Researcher: The target is Endonuclease I.

Target sequence: MARPTFKRNTSVGRFRSGLEDKVSAQLEAKGVPFRYEELYIPYVVPASDHKYTPDFVLGNGIIVETKGIFDVDDRKKHLLIKEQYPELDIRIVFSSSRSKLYKGSKTSYAEWCEKNNIQFADKLIPVEWLKEKPKALPGVLKEKGSKK

Starting binder: SEEEDKEAARAHAREALRMIREGRRWLRENGVEGLLRDAERELREIRARQRRARAEEGETADVLGTFADDLEHLALKLYVVVEREKRELRRRQ

Folding the sequences together gives this model.
């Protein structure tokens, strides 16, 4: 038999993960403006240029990345971007910041973020972040899908 | 005595300066990239030992895990410095 007409509700399938679905629902329910995967930050790794597309850019200028797994390549990327663009306010929302860096590690994602002066939270964006006063977005952010 | 404490402090300061001078000489010969290479090699070795120790259970695995995490922290800091130096060299072209 043919399947029913394929339909998606407004939340399901729009985002890449269940955590992103939850965060987007939080922002929509509170009426907080945001842009999802619409902007990118160019940065340099030796021999080539790379793009980082943040999950969310909030209307007040806070950039939020959501992470279930936060591996060494993720950590290198964040350190490189932080070194090249210290003016960007990038924060991380984890599924669980108590998770360890790898099997057998004694260091949690939270502890790693603290050591590297990266703000973080679990599950949802803290209300305090949503209430922070707007700041101008640095000019390094570029429109995704543009051909320049 | 107070004089003995002051001489011990001076001895510690002299040793620290010697270590700093030796480290600077090594860096001139090998660079920060050399430090990163060494740290990465040691990290691989310690993690291999850690994995074996975890399979056998016990406190050795915990100690090795702590050392591996500290070494990775150092390696990531070195990585950022190395990449900044490479970027700065390209800019001077």

All structures and binding outcomes here are computed predictions, not assay measurements.

Take D62Y/G65E/E83V/R84K. On the binder's third helix, D62 forms a salt bridge with target K106, G65 skims the same loop, E83 rests on target P46 and L80, and R84 on target E83. Does this mutant help or harm binding?

Modeller: Neither, really, in the predictions, so the starting binder stays. Y62 hydrogen-bonds to target K106, E65 meets G104, and V83 and K84 keep their predecessors' contacts. Gains and losses elsewhere may cancel.

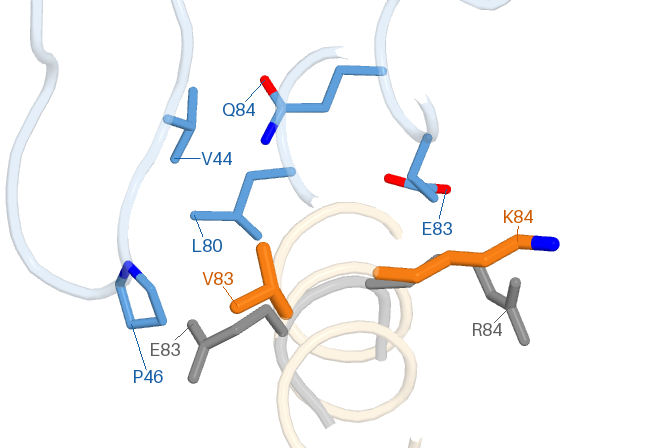
Binder edits E83V/R84K near target P46, L80 and E83, with old side chains gray, new ones orange and target residues blue. Throughout, dashed lines are the polar contacts of just the one model drawn; the discussion ignores those that don't recur across predictions.

Researcher: Any penalty from R54T/E72R/V80L/R87A? Binder R54, on the second helix, lies against target K103. Binder E72 and R87 pair with target R75 and E83, and binder V80 touches target L79 and E83.

Modeller: Yes, a large predicted penalty, with no reliable placement of the binder. E72R puts like charges together and R87A removes a salt bridge, both plausible causes.

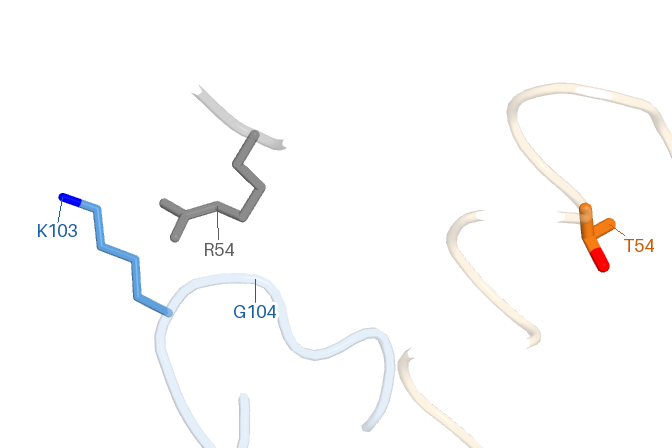
R54T overlaid on the earlier pose, beside target K103 and G104.

Researcher: Does T66I/E83Q weaken the interaction? Binder T66 grazes target K106, and binder E83 sits on target P46 and L80.

Modeller: No, the predicted interaction tightens, making this the best design so far. I66 packs against target K106, while Q83 keeps the old contacts. Isoleucine may suit lysine's hydrocarbon stem, and glutamine avoids a charge beside nonpolar residues, but neither edit appears alone.

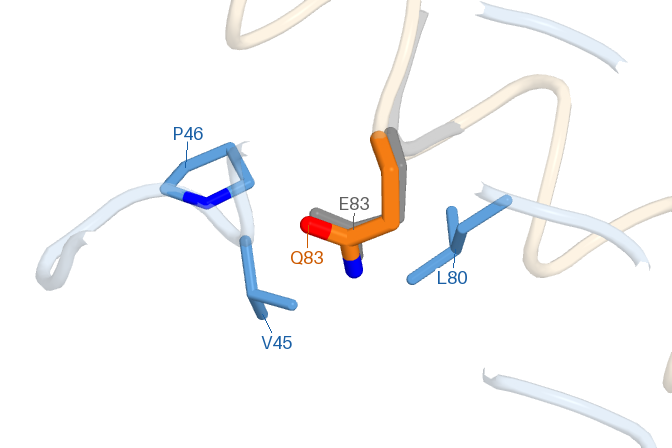
E83Q beside target V45, P46 and L80.

Researcher: I'm worried about R54E/V80M/R84H. Binder R54 is near target K103, V80 contacts target L79 and E83, and R84 also leans on that glutamate. Should I be?

Modeller: Yes, binding is predicted to be much worse than for the best design so far. E54 hardly reaches target K103, so the charge reversal earns no salt bridge. M80 adds contact with target L80, and H84 hydrogen-bonds to target E83. These contacts don't explain the drop.

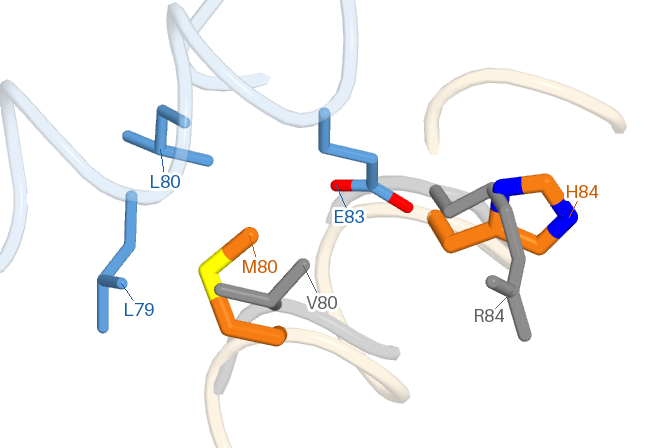
V80M/R84H against target L79, L80 and E83.

Researcher: Would E40I/L76M/Y79F hurt the grip? Binder E40 has no lasting target contact. Binder L76 nestles against target K76, L79 and W112, and Y79 against target K76 and L80.

Modeller: Yes, the predicted grip is far weaker, and no dependable pose emerges. Both interface edits stay hydrophobic, so this patch may need a particular shape, or the tyrosine hydroxyl.

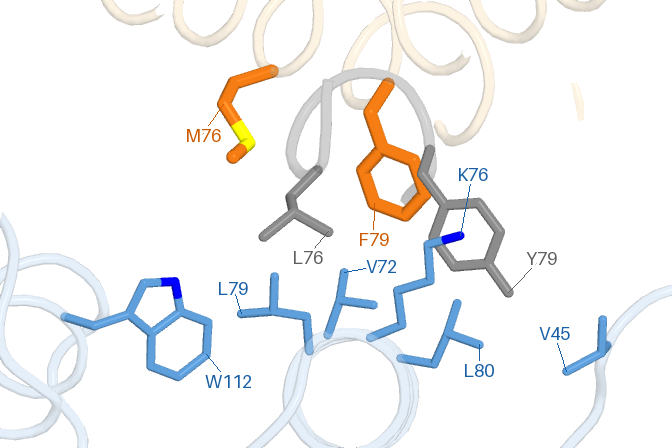
L76M/Y79F overlaid on the earlier pose, near target K76, L79, L80 and W112.

Researcher: Does R54E/Y79L/R90V help or harm? Binder R54 neighbours target K103, Y79 covers target K76 and L80, and R90 pairs with target D49.

Modeller: It harms predicted binding severely, leaving the pose uncertain. Leucine lacks tyrosine's broad ring and valine cannot form a salt bridge. R54E also recurs, so the cause is unresolved.

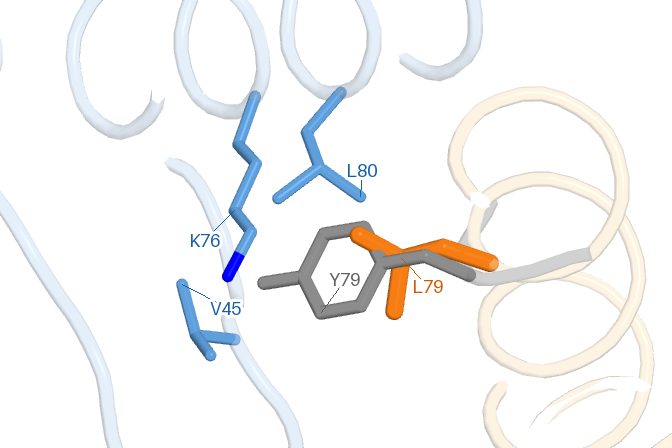
Y79L beside target V45, K76 and L80.

Researcher: Is there a cost to D69E/L76F/Y79L/K86W? Binder D69 hydrogen-bonds to target Y102, S105 and T107, and to the backbone of K106 and T107. Binder L76 and Y79 sit on the target helix around K76, and K86 touches target P46.

Modeller: Yes, a heavy computed cost, with no trustworthy pose. A longer acid could disturb the hydrogen bonds, and the new aromatic rings might crowd the interface.

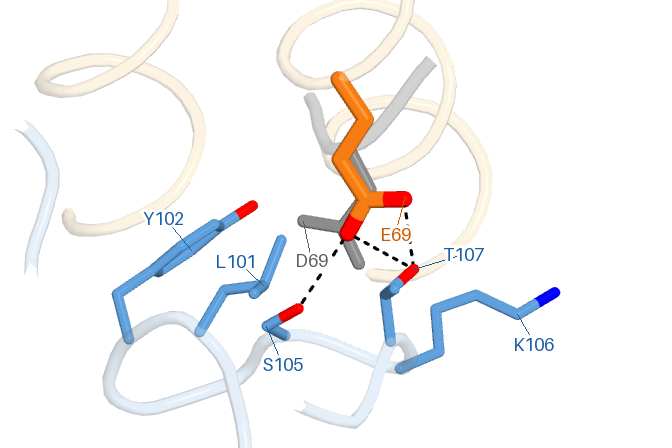
D69E beside target Y102, S105, K106 and T107.

Researcher: Does D62Q/G65W/R87L loosen the interaction? Binder D62 pairs with target K106, G65 skims target Y102, G104 and K106, and R87 pairs with target E83 while touching V44 and Q84.

Modeller: Yes, greatly, in the model, which cannot settle on a pose. The charges behind those salt bridges are gone, and tryptophan may be too bulky beside the loop.

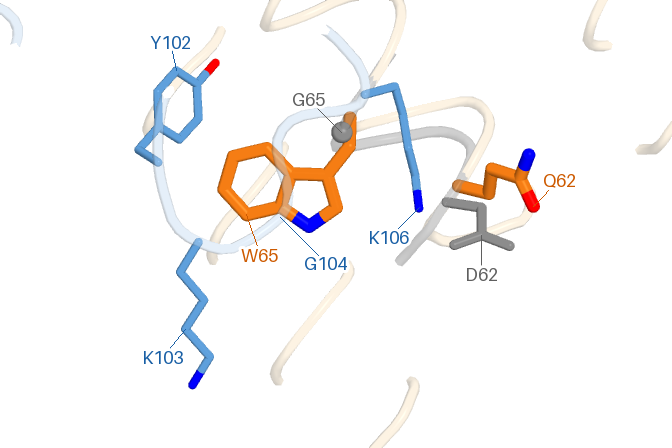
G65W/D62Q near target Y102, G104 and K106.

Researcher: Could L76V/R84Q wreck binding? Binder L76 touches target K76, L79 and W112, and R84 lies against target E83.

Modeller: Yes, predicted binding falls sharply, with no credible pose. Valine may be too short to fill leucine's place, while glutamine removes a positive charge beside an acid.

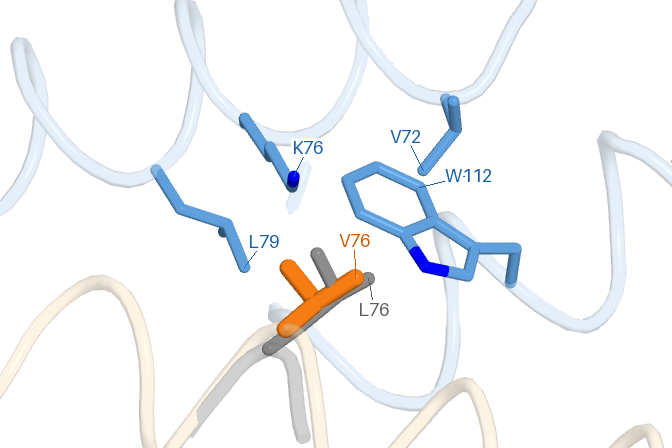
L76V among target V72, K76, L79 and W112.

Researcher: Would A39V/E56A/I66D/D69E hurt the grip? Binder A39 and E56 make no consistent target contact, I66 rests on target K106, and D69 hydrogen-bonds into the surrounding loop.

Modeller: Yes, binding is expected to weaken. D66 gains a salt bridge to target K106, but binder D62 loses its own, suggesting the acids compete. E69 keeps the loop hydrogen bonds except the one to target Y102. That loss may matter too.

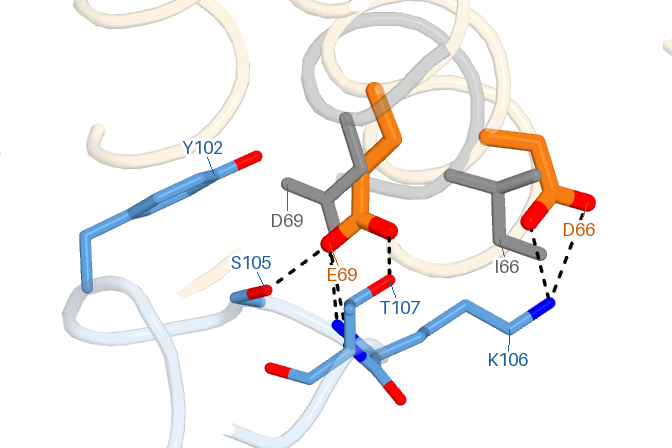
D69E/I66D beside target Y102, S105, K106 and T107.

Researcher: Does D62V/L76I/Y79H/R90Q help or harm? Binder D62 and R90 pair with target K106 and D49, while L76 and Y79 cover target K76, L79, L80 and W112.

Modeller: It does substantial harm in the predictions, and the binder has no convincing placement. Removing those charges while reshaping the hydrophobic centre offers several possible causes.

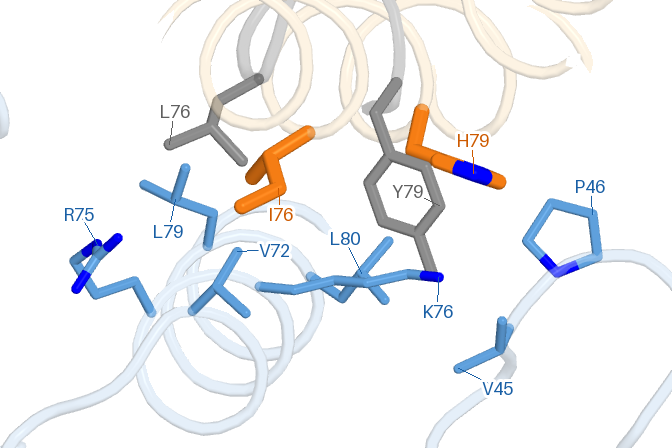
L76I/Y79H near target K76, L79 and L80.

Researcher: Any penalty from H12Y/R54M/H73D? Binder H12, on the first helix, has no stable target contact, R54 sits near target K103, and H73 touches target K115.

Modeller: None; it's a predicted bonus, and this becomes the best design so far. M54 packs against target K103 and G104, D73 forms a salt bridge with K115, and Y12 makes no regular contact. Better charge matching and packing may both contribute, although the earlier threonine and glutamate mutants show that removing R54's positive charge guarantees nothing.

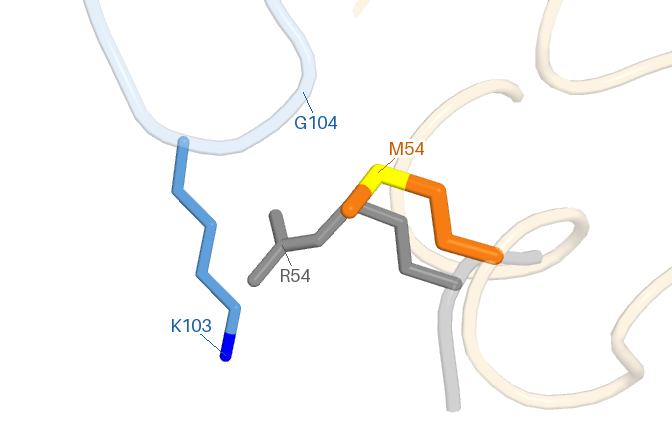
R54M beside target K103 and G104.

Researcher: Does R47E/D62R/V80A weaken the interaction? Binder R47 lies on target Y102, D62 pairs with target K106, and V80 touches target L79 and E83.

Modeller: Yes, the modelled interaction is far weaker and the pose unreliable. Arginine at 62 would face a like charge, and alanine at 80 offers less surface for packing.

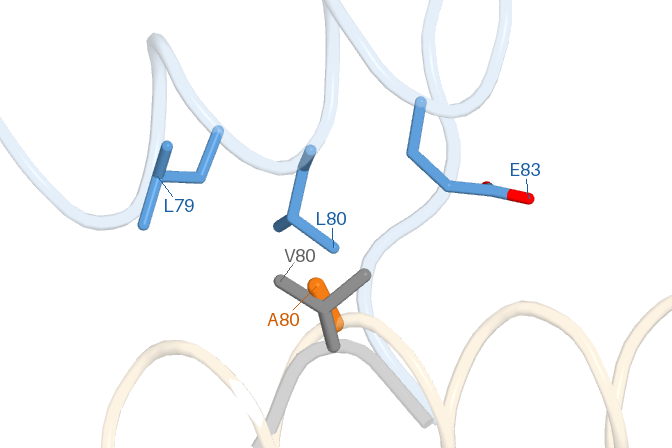
V80A beside target L79, L80 and E83.

Researcher: Should I worry about A16M/A48E/G65A/D73E? Binder A16 and A48 have no persistent target contact, G65 skims the loop around target Y102, and D73 pairs with target K115.

Modeller: No, binding is predicted to improve, giving a new best design so far. The pose shifts, and A65's backbone hydrogen-bonds to target Y102. E73 only brushes target K115, and M16 and E48 make no steady contact. Binder E4 and D5 now pair with target K103, and Y12 hydrogen-bonds to target R75, while binder R47 and Q50 leave Y102. Alanine may steady the helix, and recruiting the first helix could outweigh the losses, but no edit is isolated.

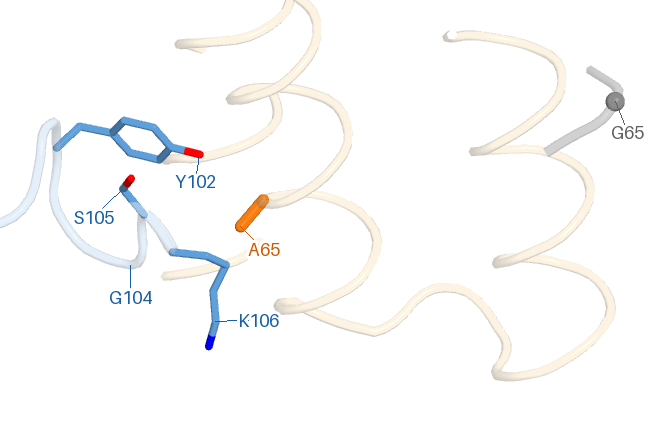
G65A beside target Y102, G104, S105 and K106, with the old binder overlaid on the new pose.

Researcher: Would A65G/E72N/K86M hurt the grip? Binder A65 has that backbone bond to target Y102, E72 pairs with target R75, and K86 grazes target V45 and A47.

Modeller: Yes, the computed grip weakens greatly. G65 loses the hydrogen bond, N72 loses the salt bridge, and binder L76 comes off target W112. M86's packing on target A47 and a few gains elsewhere apparently cannot compensate.

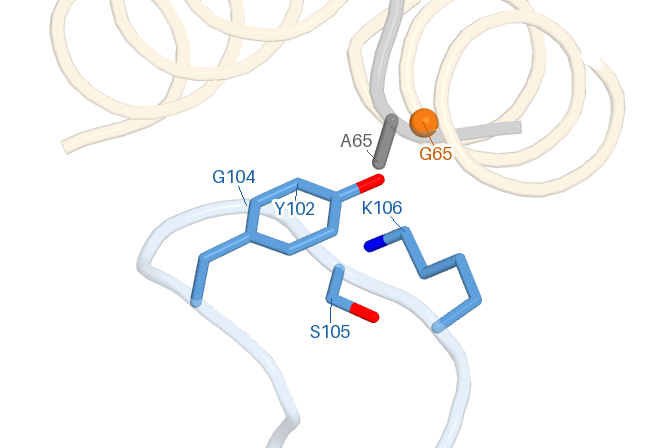
A65G beside target Y102, G104, S105 and K106.

Researcher: Does E4W/D5E/D62T/D69N help or harm? Binder E4 and D5 pair with target K103, D62 with target K106, and D69 hydrogen-bonds across their loop.

Modeller: It harms predicted binding badly. W4 packs on target K103, but E5 loses contact and T62 scarcely reaches K106. N69 keeps only a hydrogen bond to target T107, and binder A65 loses its bond to Y102. The lysine-bearing loop probably needs well-placed acids, and asparagine swaps an accepting oxygen for a donor group.

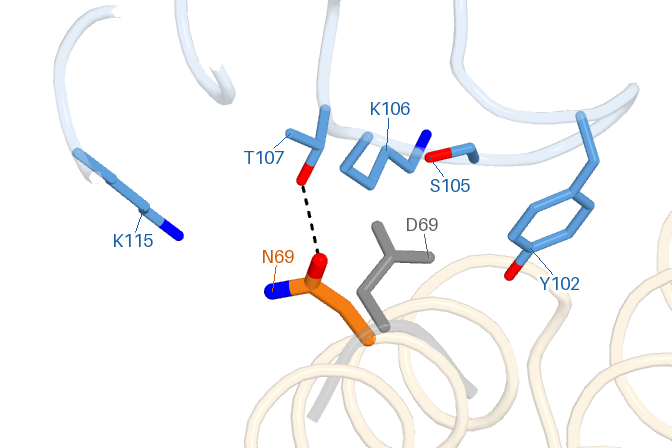
D69N near target Y102, S105, K106 and T107.

Researcher: Any penalty from E45A/A65G/R90E? Binder E45 has no regular target contact, and A65 bonds to target Y102. Binder R90 touches target P46, hydrogen-bonds to A47's backbone and pairs with D49.

Modeller: Yes, a large predicted penalty. A45 stays out of contact, G65 only skims its loop, and E90 barely meets target P46 and A47, perhaps repelled by D49. The pose shifts, restoring some second-helix contacts but breaking those of binder E4, D5 and Y12 with target K103 and R75.

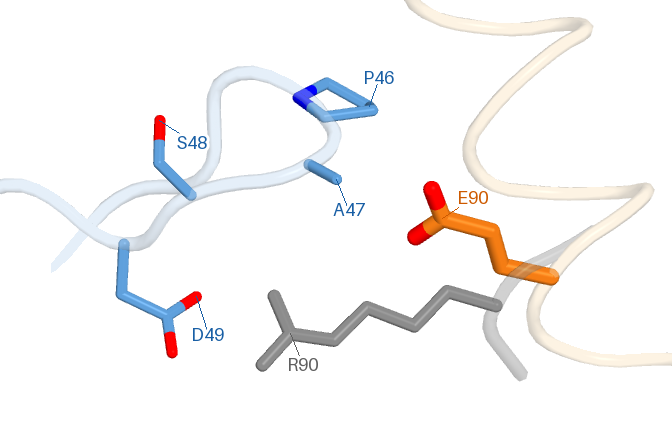
R90E near target P46, A47, S48 and D49.

Researcher: Which design comes out best overall?

Modeller: The one combining T66I/E83Q, H12Y/R54M/H73D and A16M/A48E/G65A/D73E, which leaves glutamate at 73. It is predicted to bind far better than the start, with a confidently modelled interface.

Final binder: SEEEDKEAARAYAREMLRMIREGRRWLRENGVEGLLRDAERELREIRERQRRAMAEEGETADVLAIFADDLEELALKLYVVVQREKRELRRRQ

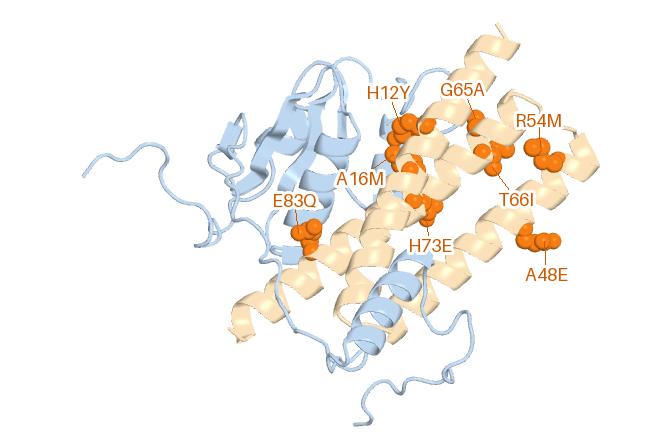
The whole final complex, with the target pale blue, the binder pale orange and side chains differing from the start as orange spheres.

Researcher: What does this target want from a binder?

Modeller: The predictions favor a third helix with a hydrophobic centre and matched charges on either side, though grouped edits make each position's role an inference.

The target loop from Y102 to T107 suits acids: binder D69 for hydrogen bonding, D62 for target K106, and E4 and D5 for target K103. Alanine is favored at binder position 65, close to the loop. Binder E72 and Y12 engage target R75, and M19 rests on target K76.

In the centre, binder L76, Y79 and V80 cover target K76, L79, L80 and W112, with neutral Q83 alongside. Every mutant altering 76, 79 or 80 fares much worse, even with similar side chains. Further along, the predictions favor arginines, with binder R84 and R87 at target E83 and R90 at target D49.

They argue against reshaping that centre, lengthening or neutralizing D69, and removing or reversing the charges at binder positions 72, 87 and 90. Extra contacts alone do not ensure better predicted binding.